# A nanobody against ribosomal silencing factor RsfS

A tyrosine stands out at this site on RsfS, the ribosomal silencing factor of Gammaproteobacteria. It follows a phenylalanine in a helix, offering both an aromatic ring and a hydrogen-bonding hydroxyl, with a partly acidic, partly hydrophobic sheet nearby. All structures here are computed, and each change in binding is a model's judgment of the variant's interface, not a measurement.

Target sequence: MELNKLQTLVINALEDVKAHELTAIDVRGKIDITDLMIIASGTSDRHIQALADNVVENAKKSGATIVGVEKDRSWVLIDLYDIVVHIMLPETRKFYDLEKLWQLQGQQEPASMI

Starting nanobody: QVQLQESGGGLVQPGGSLRLSCTASESSSIFLEAGWYRQISGKERELVARIGYVDDDADYSDSVKGRFTITRDNTKNTVYLQMNSLKRGDTAVYYCNALGFRRGGIQDIWGQGTQVTVSS

Numbering runs sequentially along each chain, without an antibody scheme. The tyrosine is target Y96, which the binder initially surrounds with L32 and E33 from CDR1 and L99 from CDR3. CDR2 lies beside target F95 and D97, while CDR3 extends across the sheet to target E70 and D79. Every swap is in the binder, and each trial is compared with the working design, the best so far.

## CDR3 along the sheet

Trial 1 swaps N to D at position 97 and G to H at position 104, and the modelled interaction gets much weaker. Binder N97 only grazes target R73, whereas G104 makes a backbone hydrogen bond to target D79. The variant has no reliable pose. Histidine may crowd that backbone contact, but neither swap is isolated.

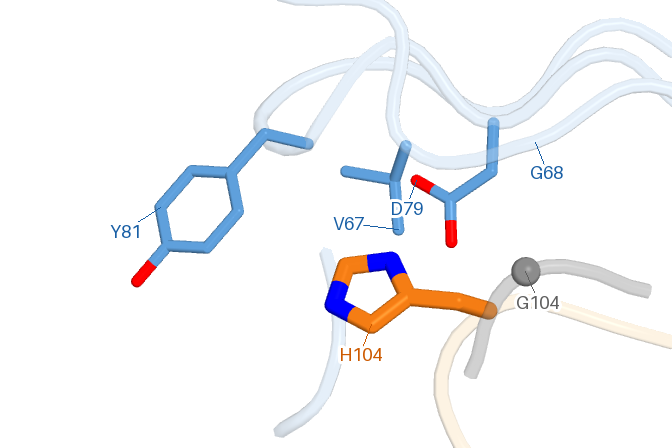
G to H at position 104 near target V67, G68, D79 and Y81, overlaid on the earlier pose, with the old side chain gray, the new one orange and target residues blue. Each close-up shows one of several predicted models, with close polar atoms joined by dashes; the discussion ignores those that don't recur across predictions.

Trial 2 pairs G to A at position 104 with I to L at position 106, giving a weaker modelled interaction. Binder I106 normally rests against target W75 and L77 and hydrogen-bonds to E70 through its backbone. Both swaps are chemically modest, yet the model cannot place the variant confidently, and either could be responsible.

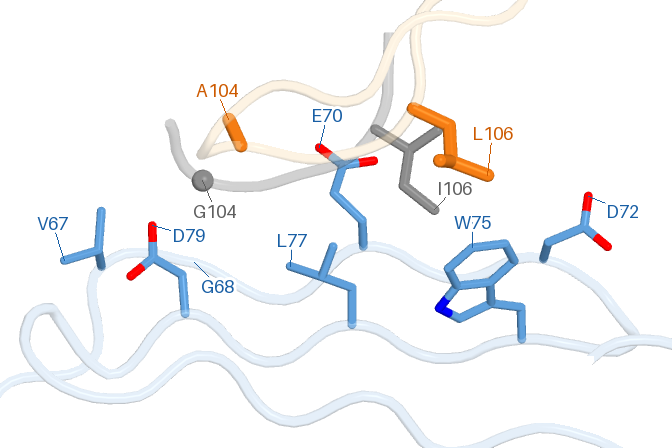
G to A at position 104 and I to L at position 106, with target E70, W75, L77 and D79.

## Around the aromatic helix

In trial 3, L to F at position 32 and L to F at position 99 together weaken the modelled interaction. Both leucines touch target Y96, and binder L32 also reaches target W75. Two added rings may be too bulky here, though no dependable pose confirms it.

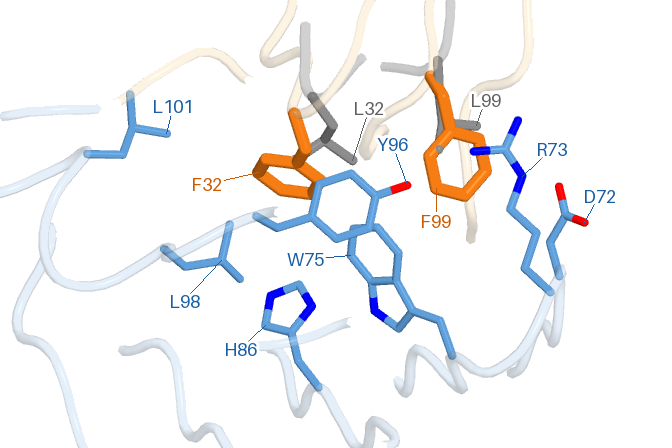
L to F at positions 32 and 99, with target R73, W75, Y96 and L101.

With V to Y at position 54, in trial 4, the modelled interaction gets weaker. The valine fits against target D97, K100 and L101. The tyrosine variant's placement is uncertain, but a reasonable inference is that this spot lies too close to the helix for a large ring.

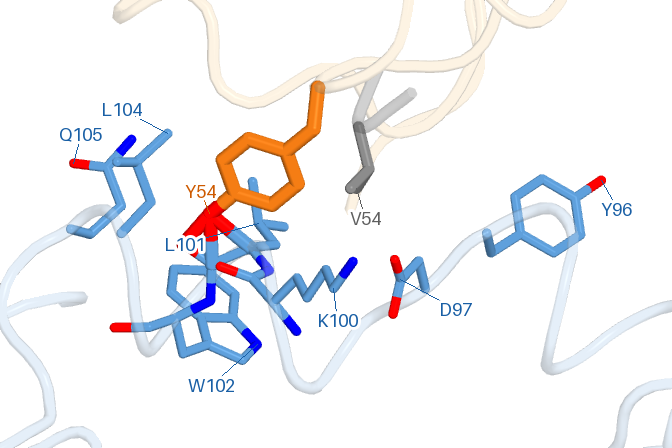
V to Y at position 54, with target D97, K100 and L101.

Trial 5 swaps L to K at position 32, which greatly weakens the modelled interaction. No trustworthy pose emerges. Leucine offers a compact nonpolar surface to target W75 and Y96, and lysine probably pays a penalty for bringing a charge into that sheltered space.

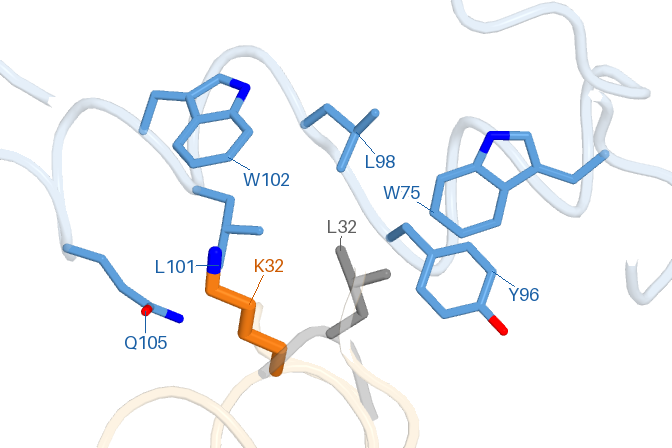
K replacing L at position 32, laid onto the earlier pose beside target W75 and Y96.

Trial 6 combines D to E at position 59 with L to D at position 99; the modelled interaction is far weaker, and the pose is unresolved. Binder D59 merely brushes target F95, while L99 lies against target Y96. Trading that hydrophobic contact for a carboxylate is the likelier cause, although the pair cannot prove it.

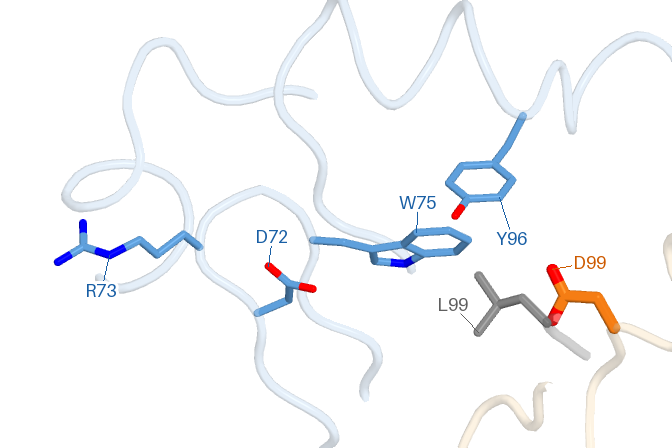
L to D at position 99, with target D72, R73, W75 and Y96.

## Hydrophobic contacts of CDR3

F to W at position 101, in trial 7, leaves the modelled interaction weaker. The phenylalanine nestles among target L77, H86 and W102. Tryptophan keeps the aromatic character but yields no convincing pose, suggesting a pocket that suits a single ring better than a fused pair.

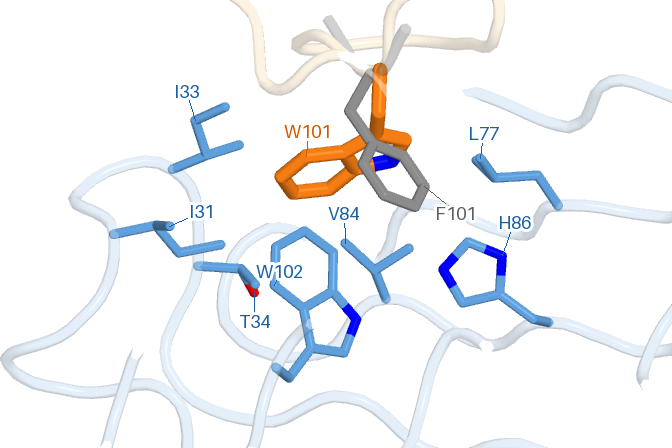
F to W at position 101, with target I31, I33, L77, H86 and W102.

Trial 8 swaps S to R at position 29 and I to A at position 106, and the modelled interaction weakens. Binder S29, in CDR1, has no consistent target partner. Alanine would cover less of target W75 and L77 than isoleucine does, but with an uncertain pose, an effect of the arginine cannot be excluded.

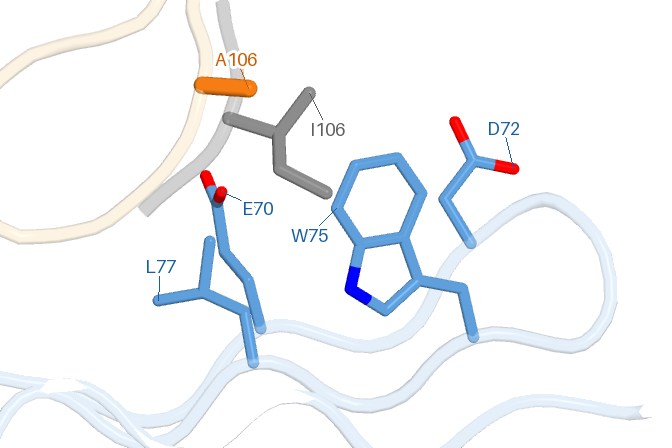
I to A at position 106, with target E70, D72, W75 and L77.

## CDR2 beside target D97

Trial 9 swaps D to S at position 55, and the modelled interaction gets stronger. The aspartate sits near target D97, placing two negative charges together. Serine removes that pairing and hydrogen-bonds to the backbone of target F95, which plausibly explains the gain. Elsewhere, binder I30 picks up target L101 and A111, and binder D57 meets target F95. This variant becomes the working design.

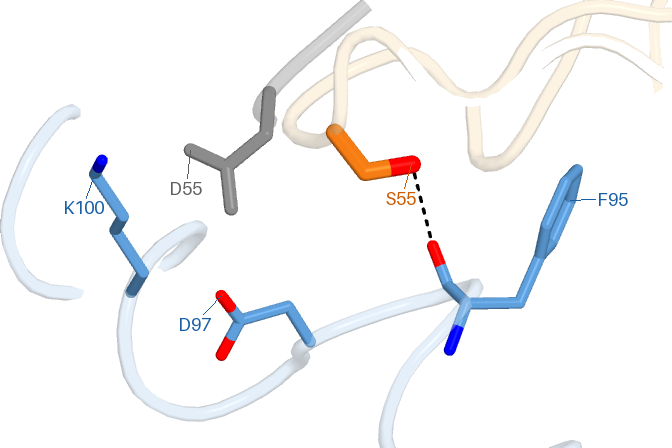
D to S at position 55, with target F95, D97 and K100.

## The polar contacts and their neighbours

In trial 10, G to R at position 105 makes the modelled interaction much weaker. The glycine only skims target E70 and L77. An arginine might seem suited to the nearby acid, yet the model finds no settled pose. Perhaps the loop needs glycine's small size or backbone freedom.

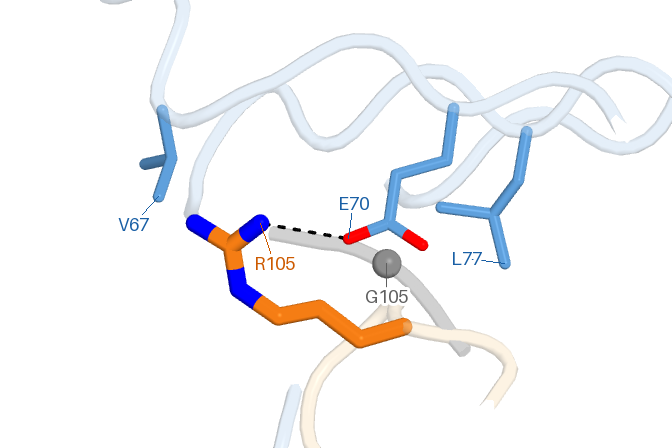
G to R at position 105, with target V67, E70 and L77.

Trial 11 joins E to A at position 33 with R to N at position 103, sharply weakening the modelled interaction. Binder E33 touches target F95 and hydrogen-bonds to Y96. Binder R103 forms a salt bridge with target D79, bonds to the backbone of I33 and lies along I33, V67 and Y81. The shorter replacements are unlikely to reproduce these links, but the variant has no reliable pose and their effects cannot be separated.

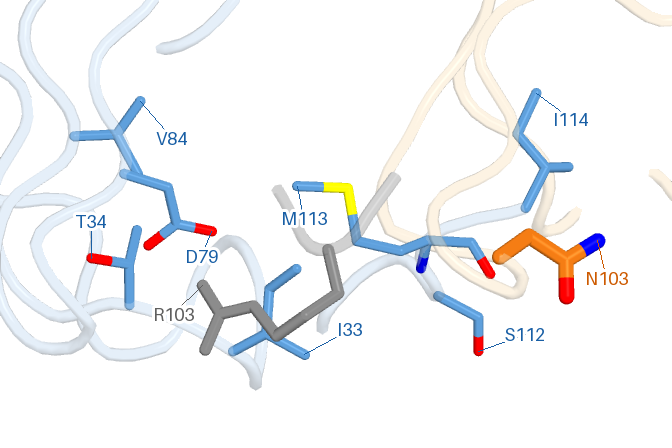
R to N at position 103, superposed on the earlier pose near target I33, T34 and D79.

## CDR2 along the helix

After I to D at position 51, in trial 12, the modelled interaction is far weaker and the placement doubtful. The isoleucine hardly reaches target F95, so the contacts do not explain this. The position usually faces into a nanobody's core, where a charge could disturb the support for CDR2.

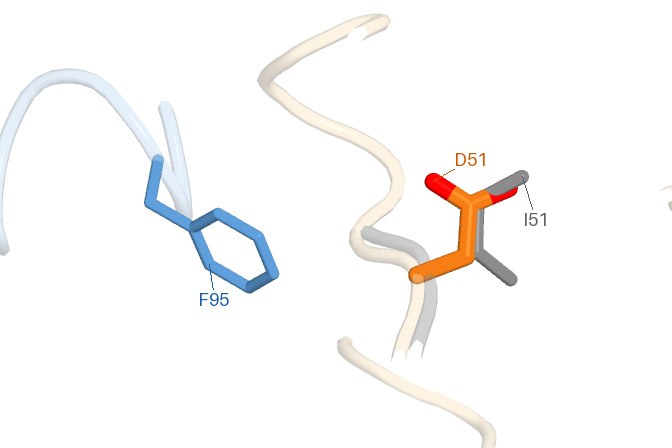
I to D at position 51, laid onto the earlier pose beside target F95.

Trial 13 swaps V to A at position 54, strengthening the modelled interaction. Alanine keeps valine's contacts with target D97, K100 and L101 and adds a backbone hydrogen bond to K100, although binder F31 loses touch with target I114. Taken with the tyrosine result, this suggests that a small side chain lets the loop settle against the helix. The alanine is carried forward.

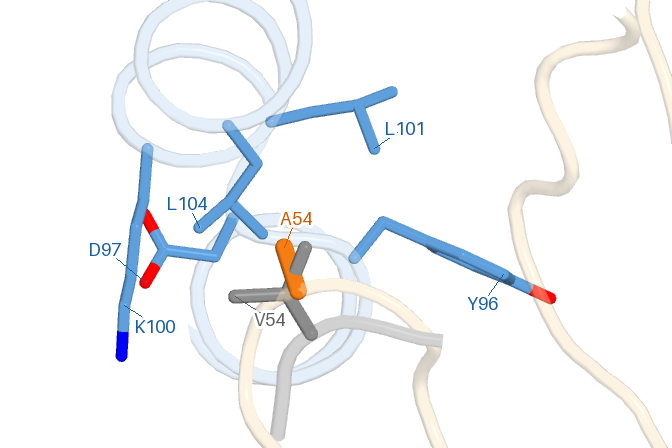
V to A at position 54, with target D97, K100 and L101.

Trial 14 brings D to I at position 57 together with I to L at position 106, and the modelled interaction gets stronger. Binder I57 gives up the aspartate's salt bridge with target K94 and instead lies against both K94 and F95, plausibly matching the lysine's hydrocarbon stem and the ring. Binder L106 retains the contacts with target E70, W75 and L77. Both swaps join the working design, and neither can claim the gain alone. Leucine's acceptability here does cast suspicion on the alanine at position 104 in trial 2.

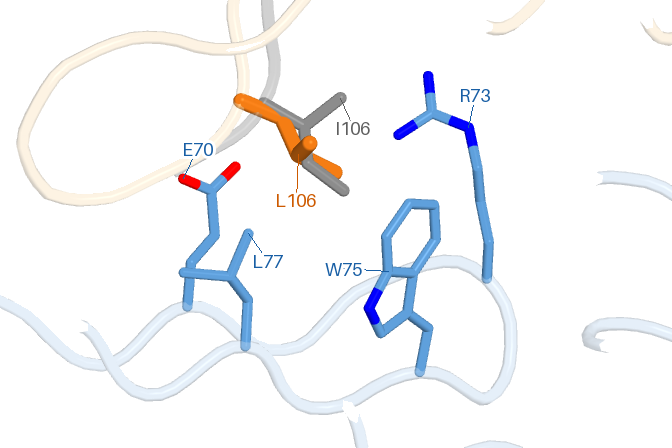
I to L at position 106, with target E70, R73, W75 and L77.

## CDR1 facing target Y96

With E to Y at position 33, in trial 15, the modelled interaction becomes much weaker. The glutamate's contacts with target F95 and Y96, including its hydrogen bond, give way to a contact with L101. The binder shifts, and its I30 leaves target L101, W102 and Q105. New contacts from binder L32, Y37 and R50 apparently do not compensate.

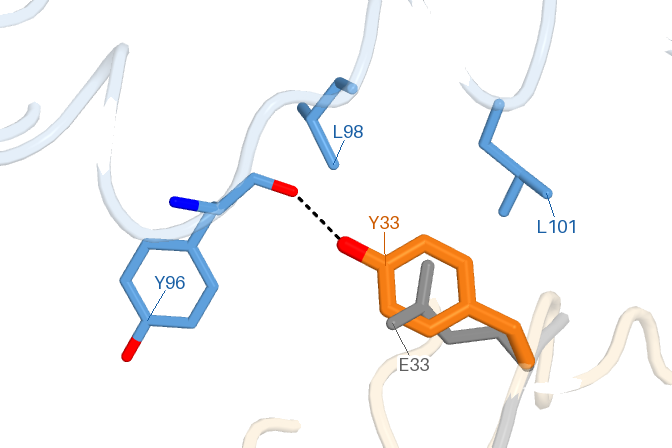
E to Y at position 33 near target Y96, L98 and L101, with the old binder laid onto the new pose.

Trial 16 swaps E to V at position 33, and the modelled interaction weakens. Valine still touches target F95 and Y96 but cannot supply the side-chain hydrogen bond. Binder R50 also loses its bond to Y96, and binder L99 its contact with target R73. Both single swaps at position 33 thus suggest that glutamate contributes a polar link that hydrophobic contact does not replace.

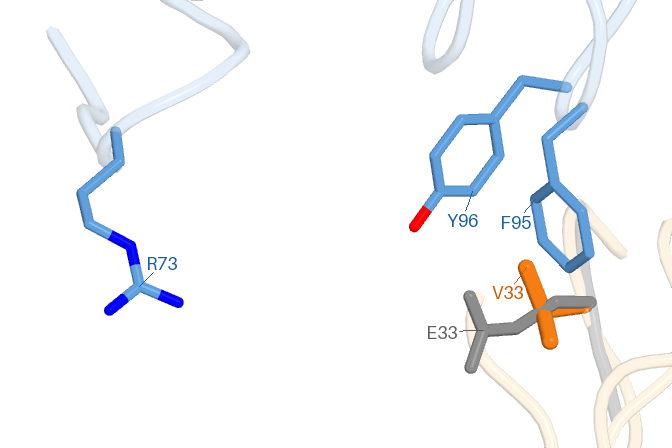
E to V at position 33, with target R73, F95 and Y96.

## CDR3 facing target D79

R to Y at position 103, in trial 17, makes the modelled interaction far weaker. Tyrosine holds no lasting contact, forfeiting the salt bridge to target D79, the bond to the I33 backbone and the nonpolar contacts along the way. The pose moves, and even binder R50 loses its hydrogen bond to target Y96. The arginine appears to anchor the binder's overall position.

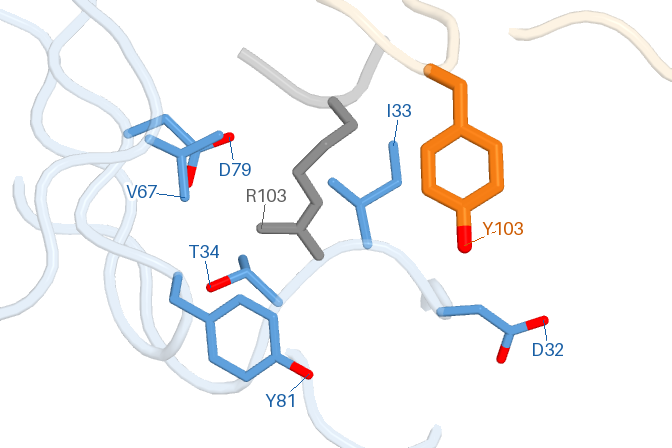
R to Y at position 103, with target I33, V67, D79 and Y81.

Trial 18 swaps S to L at position 55 and R to K at position 103, for a much weaker modelled interaction. Binder L55 touches target D97 and K100 but lacks serine's bond to the F95 backbone. Binder K103 keeps only target Y81, missing D79 despite its positive charge. Arginine's longer reach and branched tip may matter, though both swaps give up polar links and the loss cannot be assigned to one.

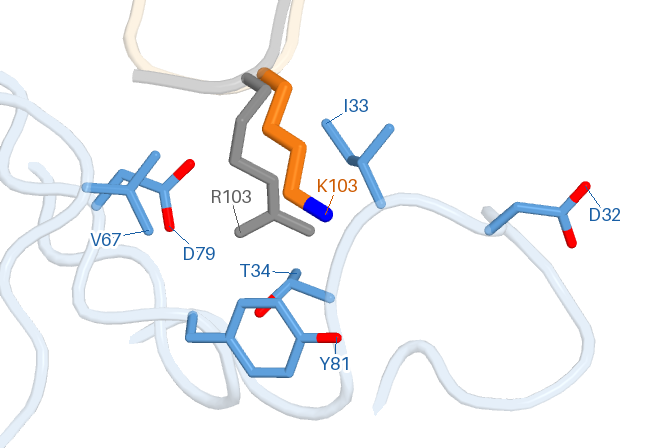
R to K at position 103, with target I33, V67, D79 and Y81.

In trial 19, R to N at position 103 and G to A at position 104 greatly weaken the modelled interaction. The asparagine scarcely reaches target D79, and the alanine meets target I33 instead of making glycine's backbone bond to D79. The binder is displaced, and its R102 loses the salt bridge to target E70. Together the swaps seem to loosen CDR3's hold on the sheet.

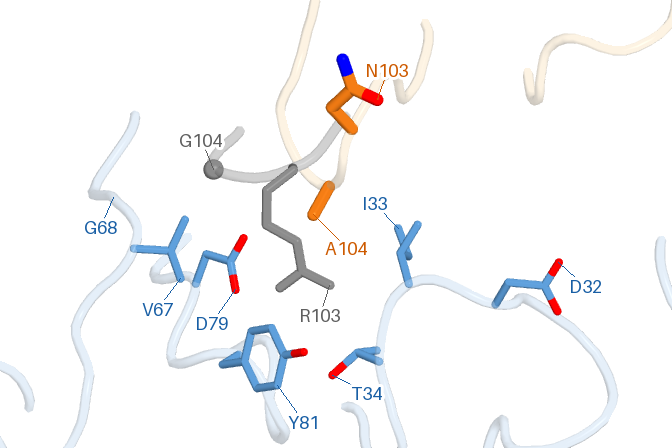
R to N at position 103 and G to A at position 104, with target I33, V67, D79 and Y81.

## The whole interface

The best design is the one from trial 14, carrying A54, S55, I57 and L106. Its modelled interaction is far stronger than the starting nanobody's, and its interface is predicted with confidence.

Final nanobody: QVQLQESGGGLVQPGGSLRLSCTASESSSIFLEAGWYRQISGKERELVARIGYASDIADYSDSVKGRFTITRDNTKNTVYLQMNSLKRGDTAVYYCNALGFRRGGLQDIWGQGTQVTVSS

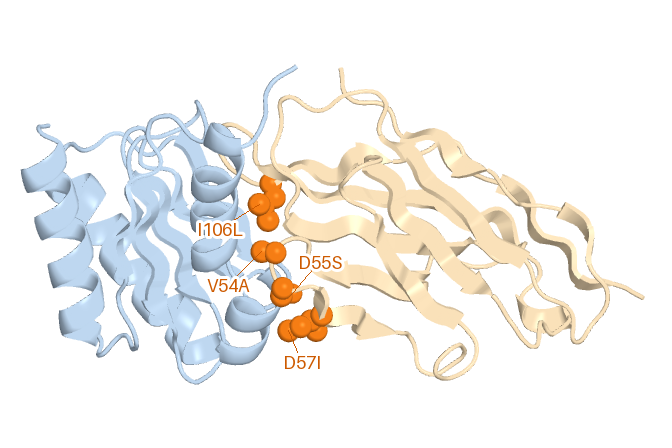
The final complex, with the target pale blue, the binder pale orange and side chains that differ from the start as orange spheres.

On the target's sheet, the predictions favor arginine at binder position 103, bridging target D79 and the I33 backbone, with R102 and D108 pairing with target E70 and R73. Glycine remains the safest choice at binder positions 104 and 105, although 104 is only ever changed alongside another swap. Binder position 101 prefers phenylalanine to tryptophan in the pocket by target L77, H86 and W102, and position 106 accommodates leucine or isoleucine against target W75 and L77.

At the helix, the predictions favor a glutamate at binder position 33 to hydrogen-bond with target Y96, flanked by leucines at 32 and 99, with binder I30 covering target L101 and W102. CDR2 does best with a small residue at 54, a small neutral hydrogen-bond donor at 55 and, less certainly, a hydrophobic one at 57. They argue against an acid beside target D97, charges at binder positions 32 or 51, larger rings in snug spaces, and giving up the polar links to target Y96 and D79.